Reshaping a minibinder for galactoside O-acetyltransferase

The target is galactoside O-acetyltransferase from Saezia sanguinis, or possibly one domain of it. The site spans a helix, neighbouring strands and several loops, and the binder is a helical miniprotein of 78 residues. All structures and binding effects here are computed from a model of the interface, not measured.

Target sequence: MPIYRLGEKVPQIDATAWIAPGVQIIGQAQIDAYASIWFGTVIRADNDLVHIGENSNIQDGCVVHNDKGTPVIIDANVTVGHQVMLHSCQVGQGSLIGMQSVLLSGARIGRDSLVGAGSLVTEGKVFPDGVLVMGRPARVVRELTEADRALIQESVRGYKEKAQMYMRELKEFHV

Starting binder: SRIDEAARNLARAIRSLEAEIIRYIFGVLLGGDEELQEEAAEFAERTDDLEELEDYIRKILEKNPSEEAYNYALSFGQ

Computed backbone of the complex, before any changes:
Amino acid sequence: MPIYRLGEKVPQIDATAWIAPGVQIIGQAQIDAYASIWFGTVIRADNDLVHIGENSNIQDGCVVHNDKGTPVIIDANVTVGHQVMLHSCQVGQGSLIGMQSVLLSGARIGRDSLVGAGSLVTEGKVFPDGVLVMGRPARVVRELTEADRALIQESVRGYKEKAQMYMRELKEFHV
Amino acid sequence: SRIDEAARNLARAIRSLEAEIIRYIFGVLLGGDEELQEEAAEFAERTDDLEELEDYIRKILEKNPSEEAYNYALSFGQ
């Protein structure tokens, strides 16, 4: 499993977190309890901290990178969908970033929010809590409802259970 | 296809939720068409079959092509 220190920059990964085969983690990455990082994701924390909060999932093929002075902070109970690009951005707890979205430097997503699949959140854009954000460039579409939040919460719960199943059941098959 | 993937994602995400929540989500996809929302509400009350749910969502997306509806549904990928 290609997890690398870079000089004094050492990954810190909670024992309960799951890191899929083929994930690459470099440098000062902090991965909290029950977080999961899925196949093909690259976390390159060579310039500043990358923090993945408790219960959060970073799905397959994501790229996480930052510049000096601008860490990536993903709070607790966040879902980051397949093939998301996260660069020097922050995501508030309980939010979902739809697959193939791009969050550029200085972007901030509030708590309990949804960034719809394929969105481009441009440099420095700050969105409030509890909103649906969509588009290229992204804009607030509406406030989230209880139904929207139920779907988001189900995603977090489902991925946490799925990661635990992978920790038990995933085995290399020799062909 | 994109529509097939979107329908599948949403169907799997909502199948275990209460019918009232499913009804609201269908309303999001239909963009406020009240007559179609009533038909969707009746469907939500009677189905617990994942394939039927997926097929129904696909039909909604095909009849009401909207980037917002597609991207909303895609966001719940499993």

At the start, the binder's second helix and the loop before it rest against Ala147 and Leu151 of the target's helix. Its fifth helix reaches the target's Leu96, Leu114 and Ala117 in the loops and Met134 on a strand. Every replacement is in the binder, and each mutant is made from, and compared with, the best design so far.

The first mutant changes asparagine 71 to phenylalanine and tyrosine 72 to histidine, and it underperforms by a wide margin in silico. On the fifth helix, Asn71 lies against the target's Ala117 and hydrogen bonds to its backbone, while Tyr72 touches Leu114 and Leu151 and bonds to Asp148. The mutant has no reliable predicted placement, so neither replacement can be singled out.

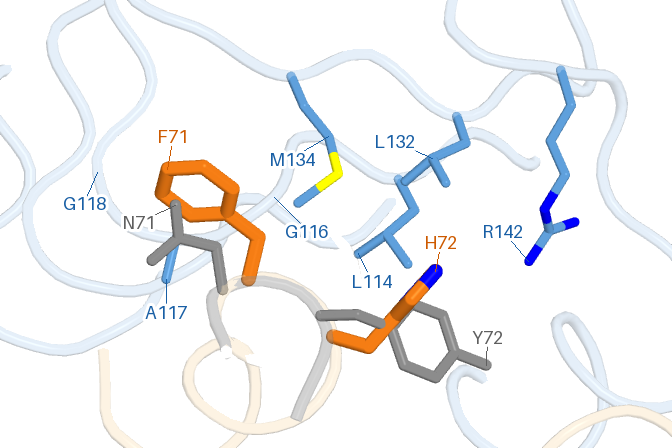
Asparagine 71 to phenylalanine and tyrosine 72 to histidine, overlaid on the earlier pose, with old side chains gray, new ones orange and target residues, including Leu114, Ala117 and Met134, blue. Throughout, dashed lines are the polar contacts of just the one model drawn; a bond that most other predictions lack is treated as absent in the text.

Changing valine 28 to glutamate is expected to reduce affinity. Val28, on the second helix, only grazes the target's Arg142. An acid could pair with that arginine, but the modelled complex is too uncertain to show what happens.

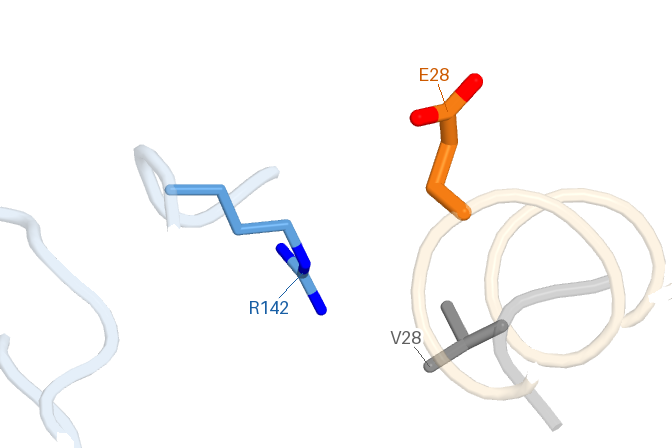
Valine 28 to glutamate, overlaid on the earlier pose beside the target's Arg142.

Asparagine 71 to alanine, on its own, underperforms in silico. Alanine has no amide to offer the backbone of the target's Ala117. That may be the cost in this design, though there is no dependable structure to confirm it.

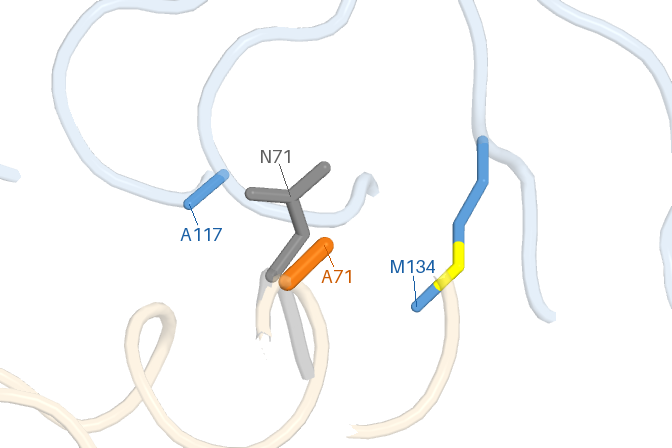
Asparagine 71 to alanine, with the target's Ala117 and Met134.

Pairing asparagine 71 to isoleucine with serine 75 to phenylalanine is expected to reduce affinity sharply. Both original residues hydrogen bond to the backbone of the target's Ala117. Bulky nonpolar groups may crowd that loop, but the mutant's position is unresolved.

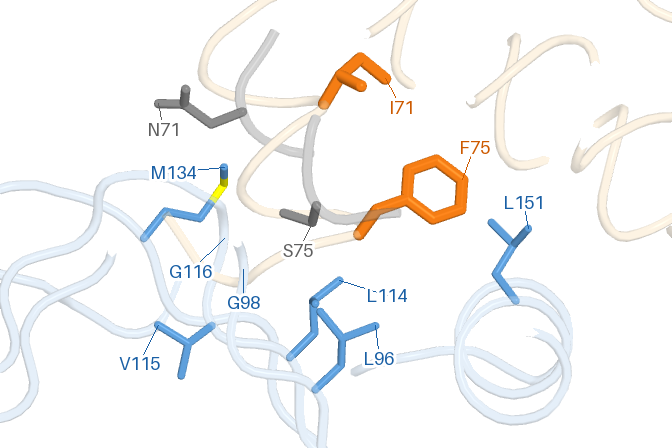
Asparagine 71 to isoleucine and serine 75 to phenylalanine, overlaid on the earlier pose near the target's Leu96, Leu114 and Met134.

Next come serine 75 to alanine and glycine 77 to valine, which together underperform heavily in silico. The first removes the hydroxyl near the target's Ala117, and the second restricts a flexible residue that brushes the target's Gln59, Met99 and Tyr159. Either could matter, and no trustworthy arrangement emerges.

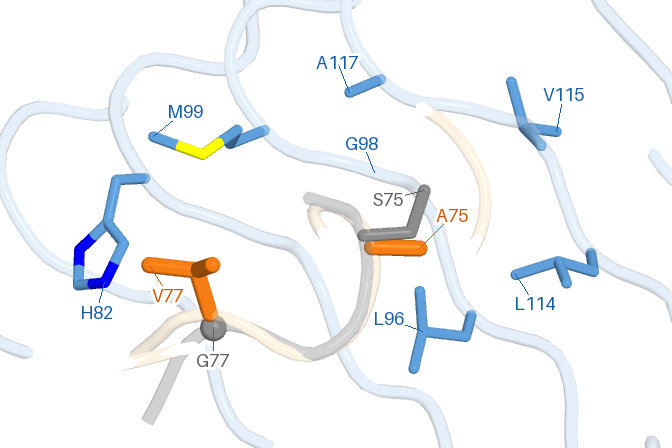
Serine 75 to alanine and glycine 77 to valine, near the target's His82, Met99 and Ala117.

Isoleucine 21 to lysine is expected to enhance affinity greatly. From the second helix, Ile21 touches the target's Ala147, whereas Lys21 lies along Glu146, Ala147 and Ala150. Its long carbon chain probably covers the small alanines while its charged tip stays in water near the glutamate. The binder's Leu17 also gains contact with Ala150, and its Glu68 with Val141. This mutant becomes the best design so far.

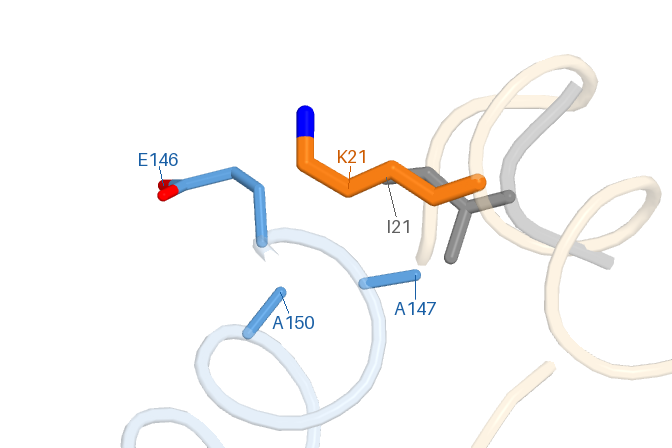
Isoleucine 21 to lysine, with the target's Glu146, Ala147 and Ala150.

With Lys21 in place, glutamate 68 to aspartate underperforms in silico. This fifth-helix residue keeps its salt bridge to the target's Arg139 and its contact with Met134, but no longer reaches Val141. The binder's Ile14 also loses Leu151. Since the charge is unchanged, side-chain length seems to matter.

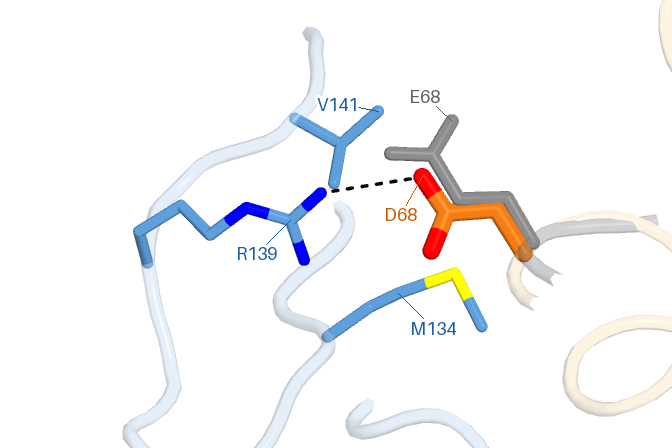
Glutamate 68 to aspartate, with the target's Met134, Arg139 and Val141.

A mutant combining isoleucine 25 to leucine and asparagine 71 to tyrosine underperforms severely in silico. Ile25 sits against the target's Ala147 and Leu151, and Asn71 against Ala117. Altered branching at one position or a large ring at the other could spoil the fit, but the binder cannot be placed with confidence.

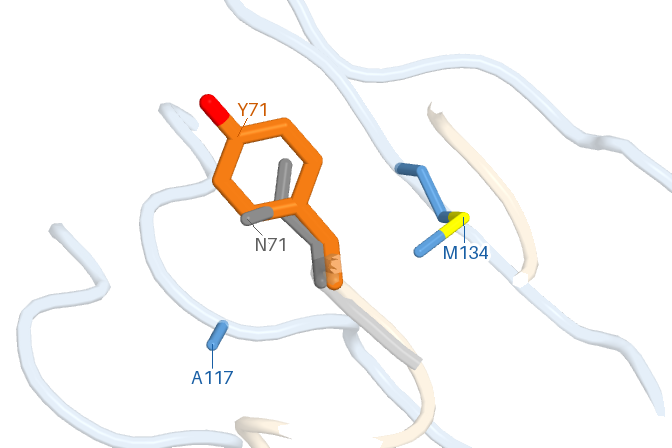
Asparagine 71 to tyrosine, with the target's Ala117 and Met134.

Lysine 21 to phenylalanine plus serine 75 to threonine is expected to reduce affinity substantially. A rigid ring replaces the flexible chain along the target's helix, and an extra methyl group arrives beside the bond to Ala117. With no reliable model of the complex, their effects cannot be separated.

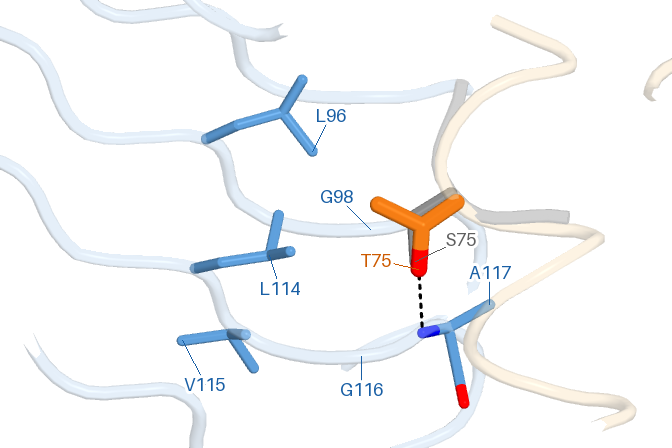
Serine 75 to threonine, near the target's Leu96, Leu114 and Ala117.

Trimming isoleucine 25 to alanine gives a mutant that greatly underperforms in silico. Ala25 hardly reaches the target's Ala147 and Leu151, which isoleucine covers. The binder's Lys21 also loses Ala147 and Ala150, and its Ile14 loses Leu151, although its Ser16 gains Glu154. Nonpolar bulk at position 25 appears to seat this whole side of the binder.

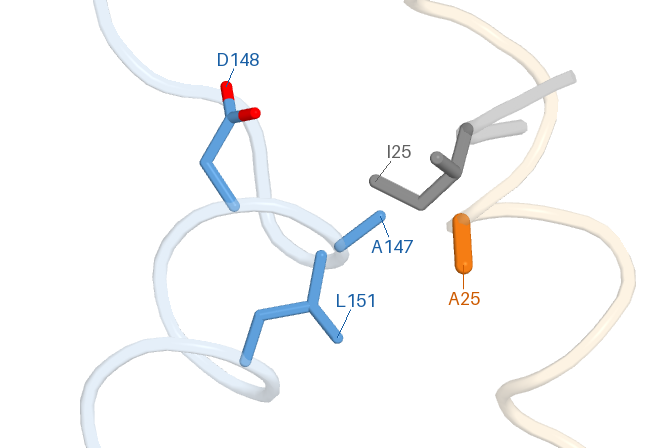
Isoleucine 25 to alanine, with the target's Ala147, Asp148 and Leu151.

Together, tyrosine 24 to glutamine and asparagine 71 to alanine are expected to enhance affinity. Tyr24 by now only skims the target's Ala147, while Gln24 rests on it and hydrogen bonds to its backbone. Ala71 gives up packing against Ala117 for Met134 but keeps the backbone-to-backbone bond, which needs no side chain. Ala71 alone underperforms in the starting design, so its effect may depend on Lys21 or Gln24, or be outweighed here. Both replacements are carried forward.

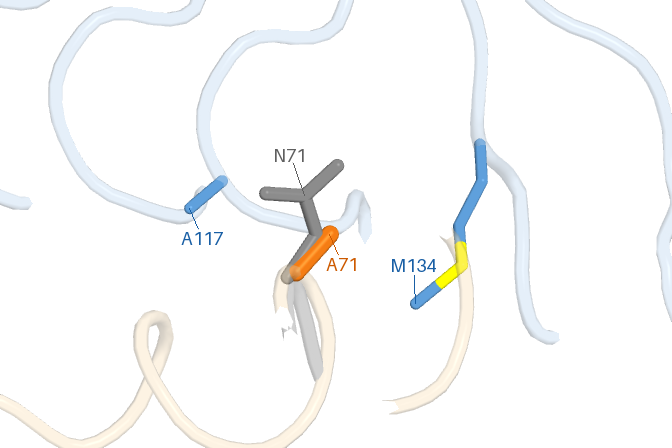
Asparagine 71 to alanine, beside the target's Ala117 and Met134.

Valine 28 to glutamate returns in this new background and leaves predicted affinity about the same. Where valine makes only glancing contact, Glu28 lies against the target's Arg142 and forms a salt bridge. The cost of drawing charges out of water may cancel that gain. The replacement helps in neither background, and Val28 stays.

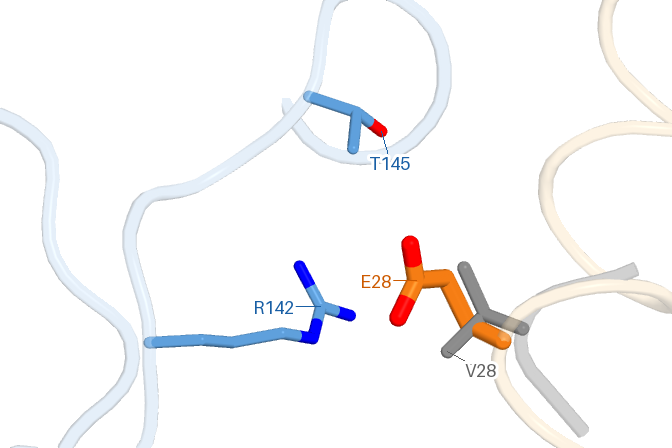
Valine 28 to glutamate, with the target's Arg142 and Thr145.

In the loop before the second helix, leucine 17 to phenylalanine is expected to reduce affinity. The ring keeps the target's Leu151 and adds Ala150, while the binder's Leu10 gains Leu151 and its Phe76 gains Ile152. However, Gln24 loses its bond to the target's Ala147, Glu68 leaves Val141, and Ala71 leaves Met134. The larger residue may nudge the binder away from more useful contacts.

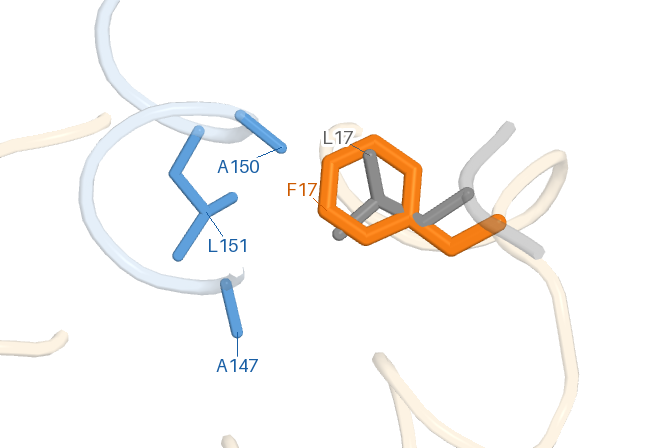
Leucine 17 to phenylalanine, with the target's Ala147, Ala150 and Leu151.

The mutant with glutamine 24 to glycine and tyrosine 72 to histidine underperforms by a large margin in silico. Gly24 loses the hydrogen bond and most of the contact with the target's Ala147. His72 still bonds to Asp148 but lacks tyrosine's packing against Leu114, Leu132, Asp148 and Leu151. The binder's Lys21 also slips off Glu146 and Ala147, and its Glu68 swaps Arg139 for Arg142. Lost packing is a plausible cause, though both replacements may contribute.

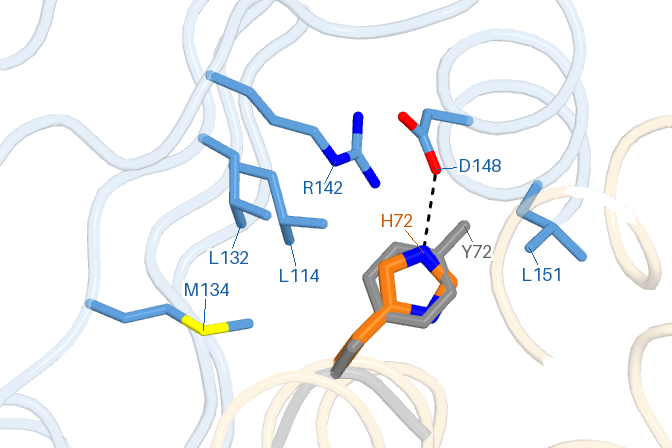
Tyrosine 72 to histidine, among the target's Leu114, Leu132, Asp148 and Leu151.

Alanine 13 to glutamate with alanine 71 to leucine is expected to reduce affinity steeply. On the first helix, Ala13 just brushes the target's Leu151, while Glu13 hydrogen bonds to Ser155. Leu71 touches Ala117 but loses the backbone bond to it and the contact with Met134. The binder's Leu74 gains Ala117 and its Phe76 gains Ile152, yet its Gln78 loses a backbone bond to His82. Leucine may prop the helix away from the loop, though this pair does not isolate its effect.

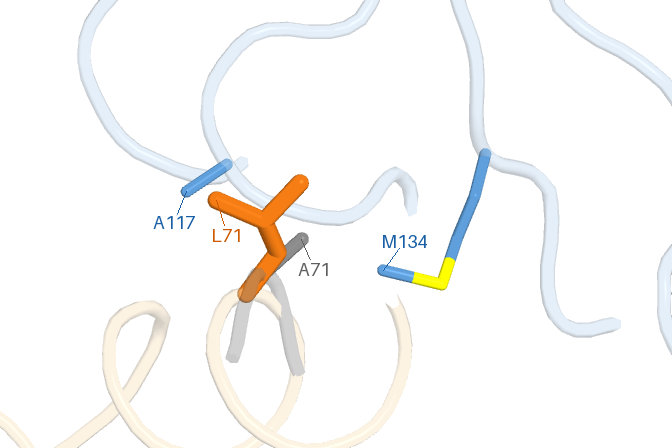
Alanine 71 to leucine, with the target's Ala117 and Met134.

With isoleucine 22 to leucine and glutamine 37 to valine, the binder outperforms the best design so far in silico. These positions, on the second and third helices, make no lasting contact with the target before or after. Elsewhere, Gln24 gains a bond to the backbone of the target's Glu146, and Ile25 loses Leu151. The contacts do not clearly explain the result, which may reflect repacking within the binder. Both replacements are kept.

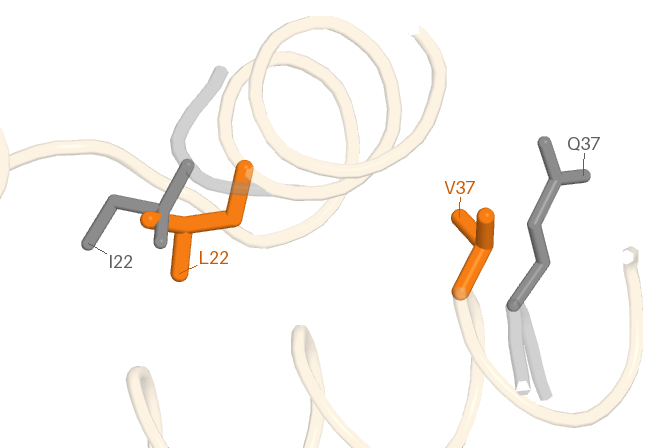
Isoleucine 22 to leucine and glutamine 37 to valine, with no target residue near enough to draw.

Switching valine 28 to alanine makes essentially no difference in silico. Both residues only graze the target's Arg142, so there is probably little to lose. The binder's Gln78 gains a backbone bond to the target's Tyr159 without evident benefit, and valine is retained.

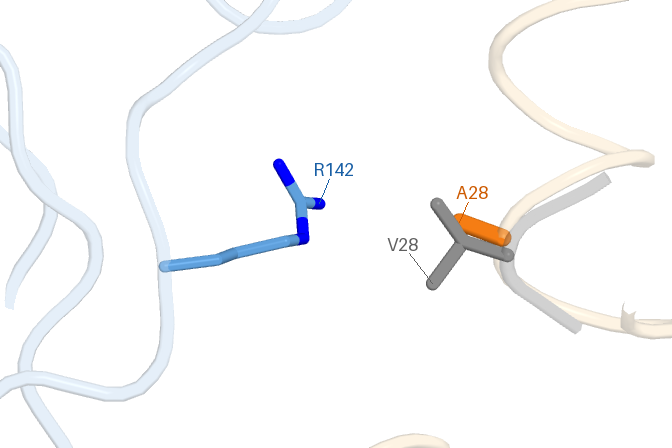
Valine 28 to alanine, beside the target's Arg142.

Serine 75 to tyrosine and phenylalanine 76 to tyrosine are jointly expected to reduce affinity greatly. Ser75 bonds to the backbone of the target's Ala117, and Phe76 nestles among Leu96, Leu114 and Leu151. A ring may not fit at position 75, and a hydroxyl may be unwelcome among leucines, but the prediction yields no dependable structure. Neither replacement is kept.

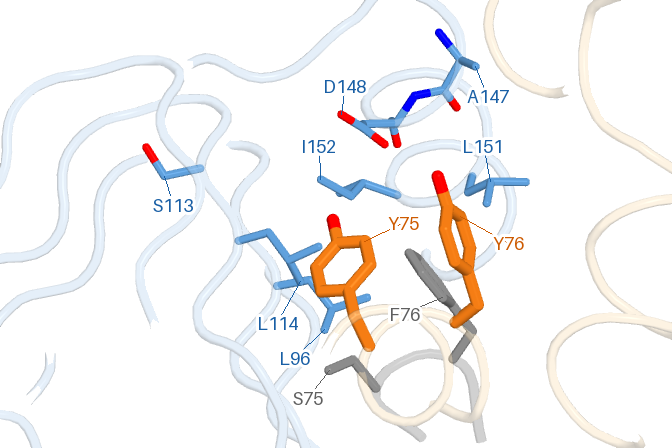
Serine 75 to tyrosine and phenylalanine 76 to tyrosine, overlaid on the earlier pose near the target's Leu96, Leu114 and Leu151.

The best design overall carries Lys21, Leu22, Gln24, Val37 and Ala71. It far outperforms the starting binder in silico, and its interface is predicted with confidence.

Final binder: SRIDEAARNLARAIRSLEAEKLRQIFGVLLGGDEELVEEAAEFAERTDDLEELEDYIRKILEKNPSEEAYAYALSFGQ

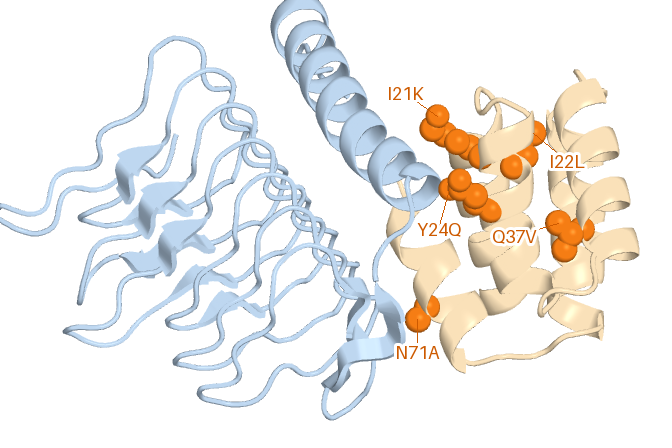
The final complex, with the target pale blue, the binder pale orange and the side chains that differ from the start as orange spheres.

Along the target's helix, the predictions favor nonpolar cover bordered by long polar side chains. The binder's Ala13, Ile14 and Leu17 gather on the target's Leu151, and Ile25 supplies bulk against Ala147. Lysine at position 21, running along Glu146, Ala147 and Ala150, is the clearest single gain. Gln24 adds hydrogen bonds to the target's Thr145 and nearby backbone, though its benefit is seen only as part of a pair.

Across the target's strands and loops, the predictions favor the reach of glutamate at binder position 68, a small residue at 71 that preserves the backbone bond to Ala117, and serine at 75. Tyr72 and Phe76 provide aromatic cover for the target's leucines, with tyrosine also bonding to Asp148. Avoid shortening positions 25 or 68 or putting phenylalanine at 17, and expect no gain from a salt bridge at 28. On the less direct evidence of paired replacements, also avoid bulky residues at 71, histidine at 72 and giving up the serine at 75.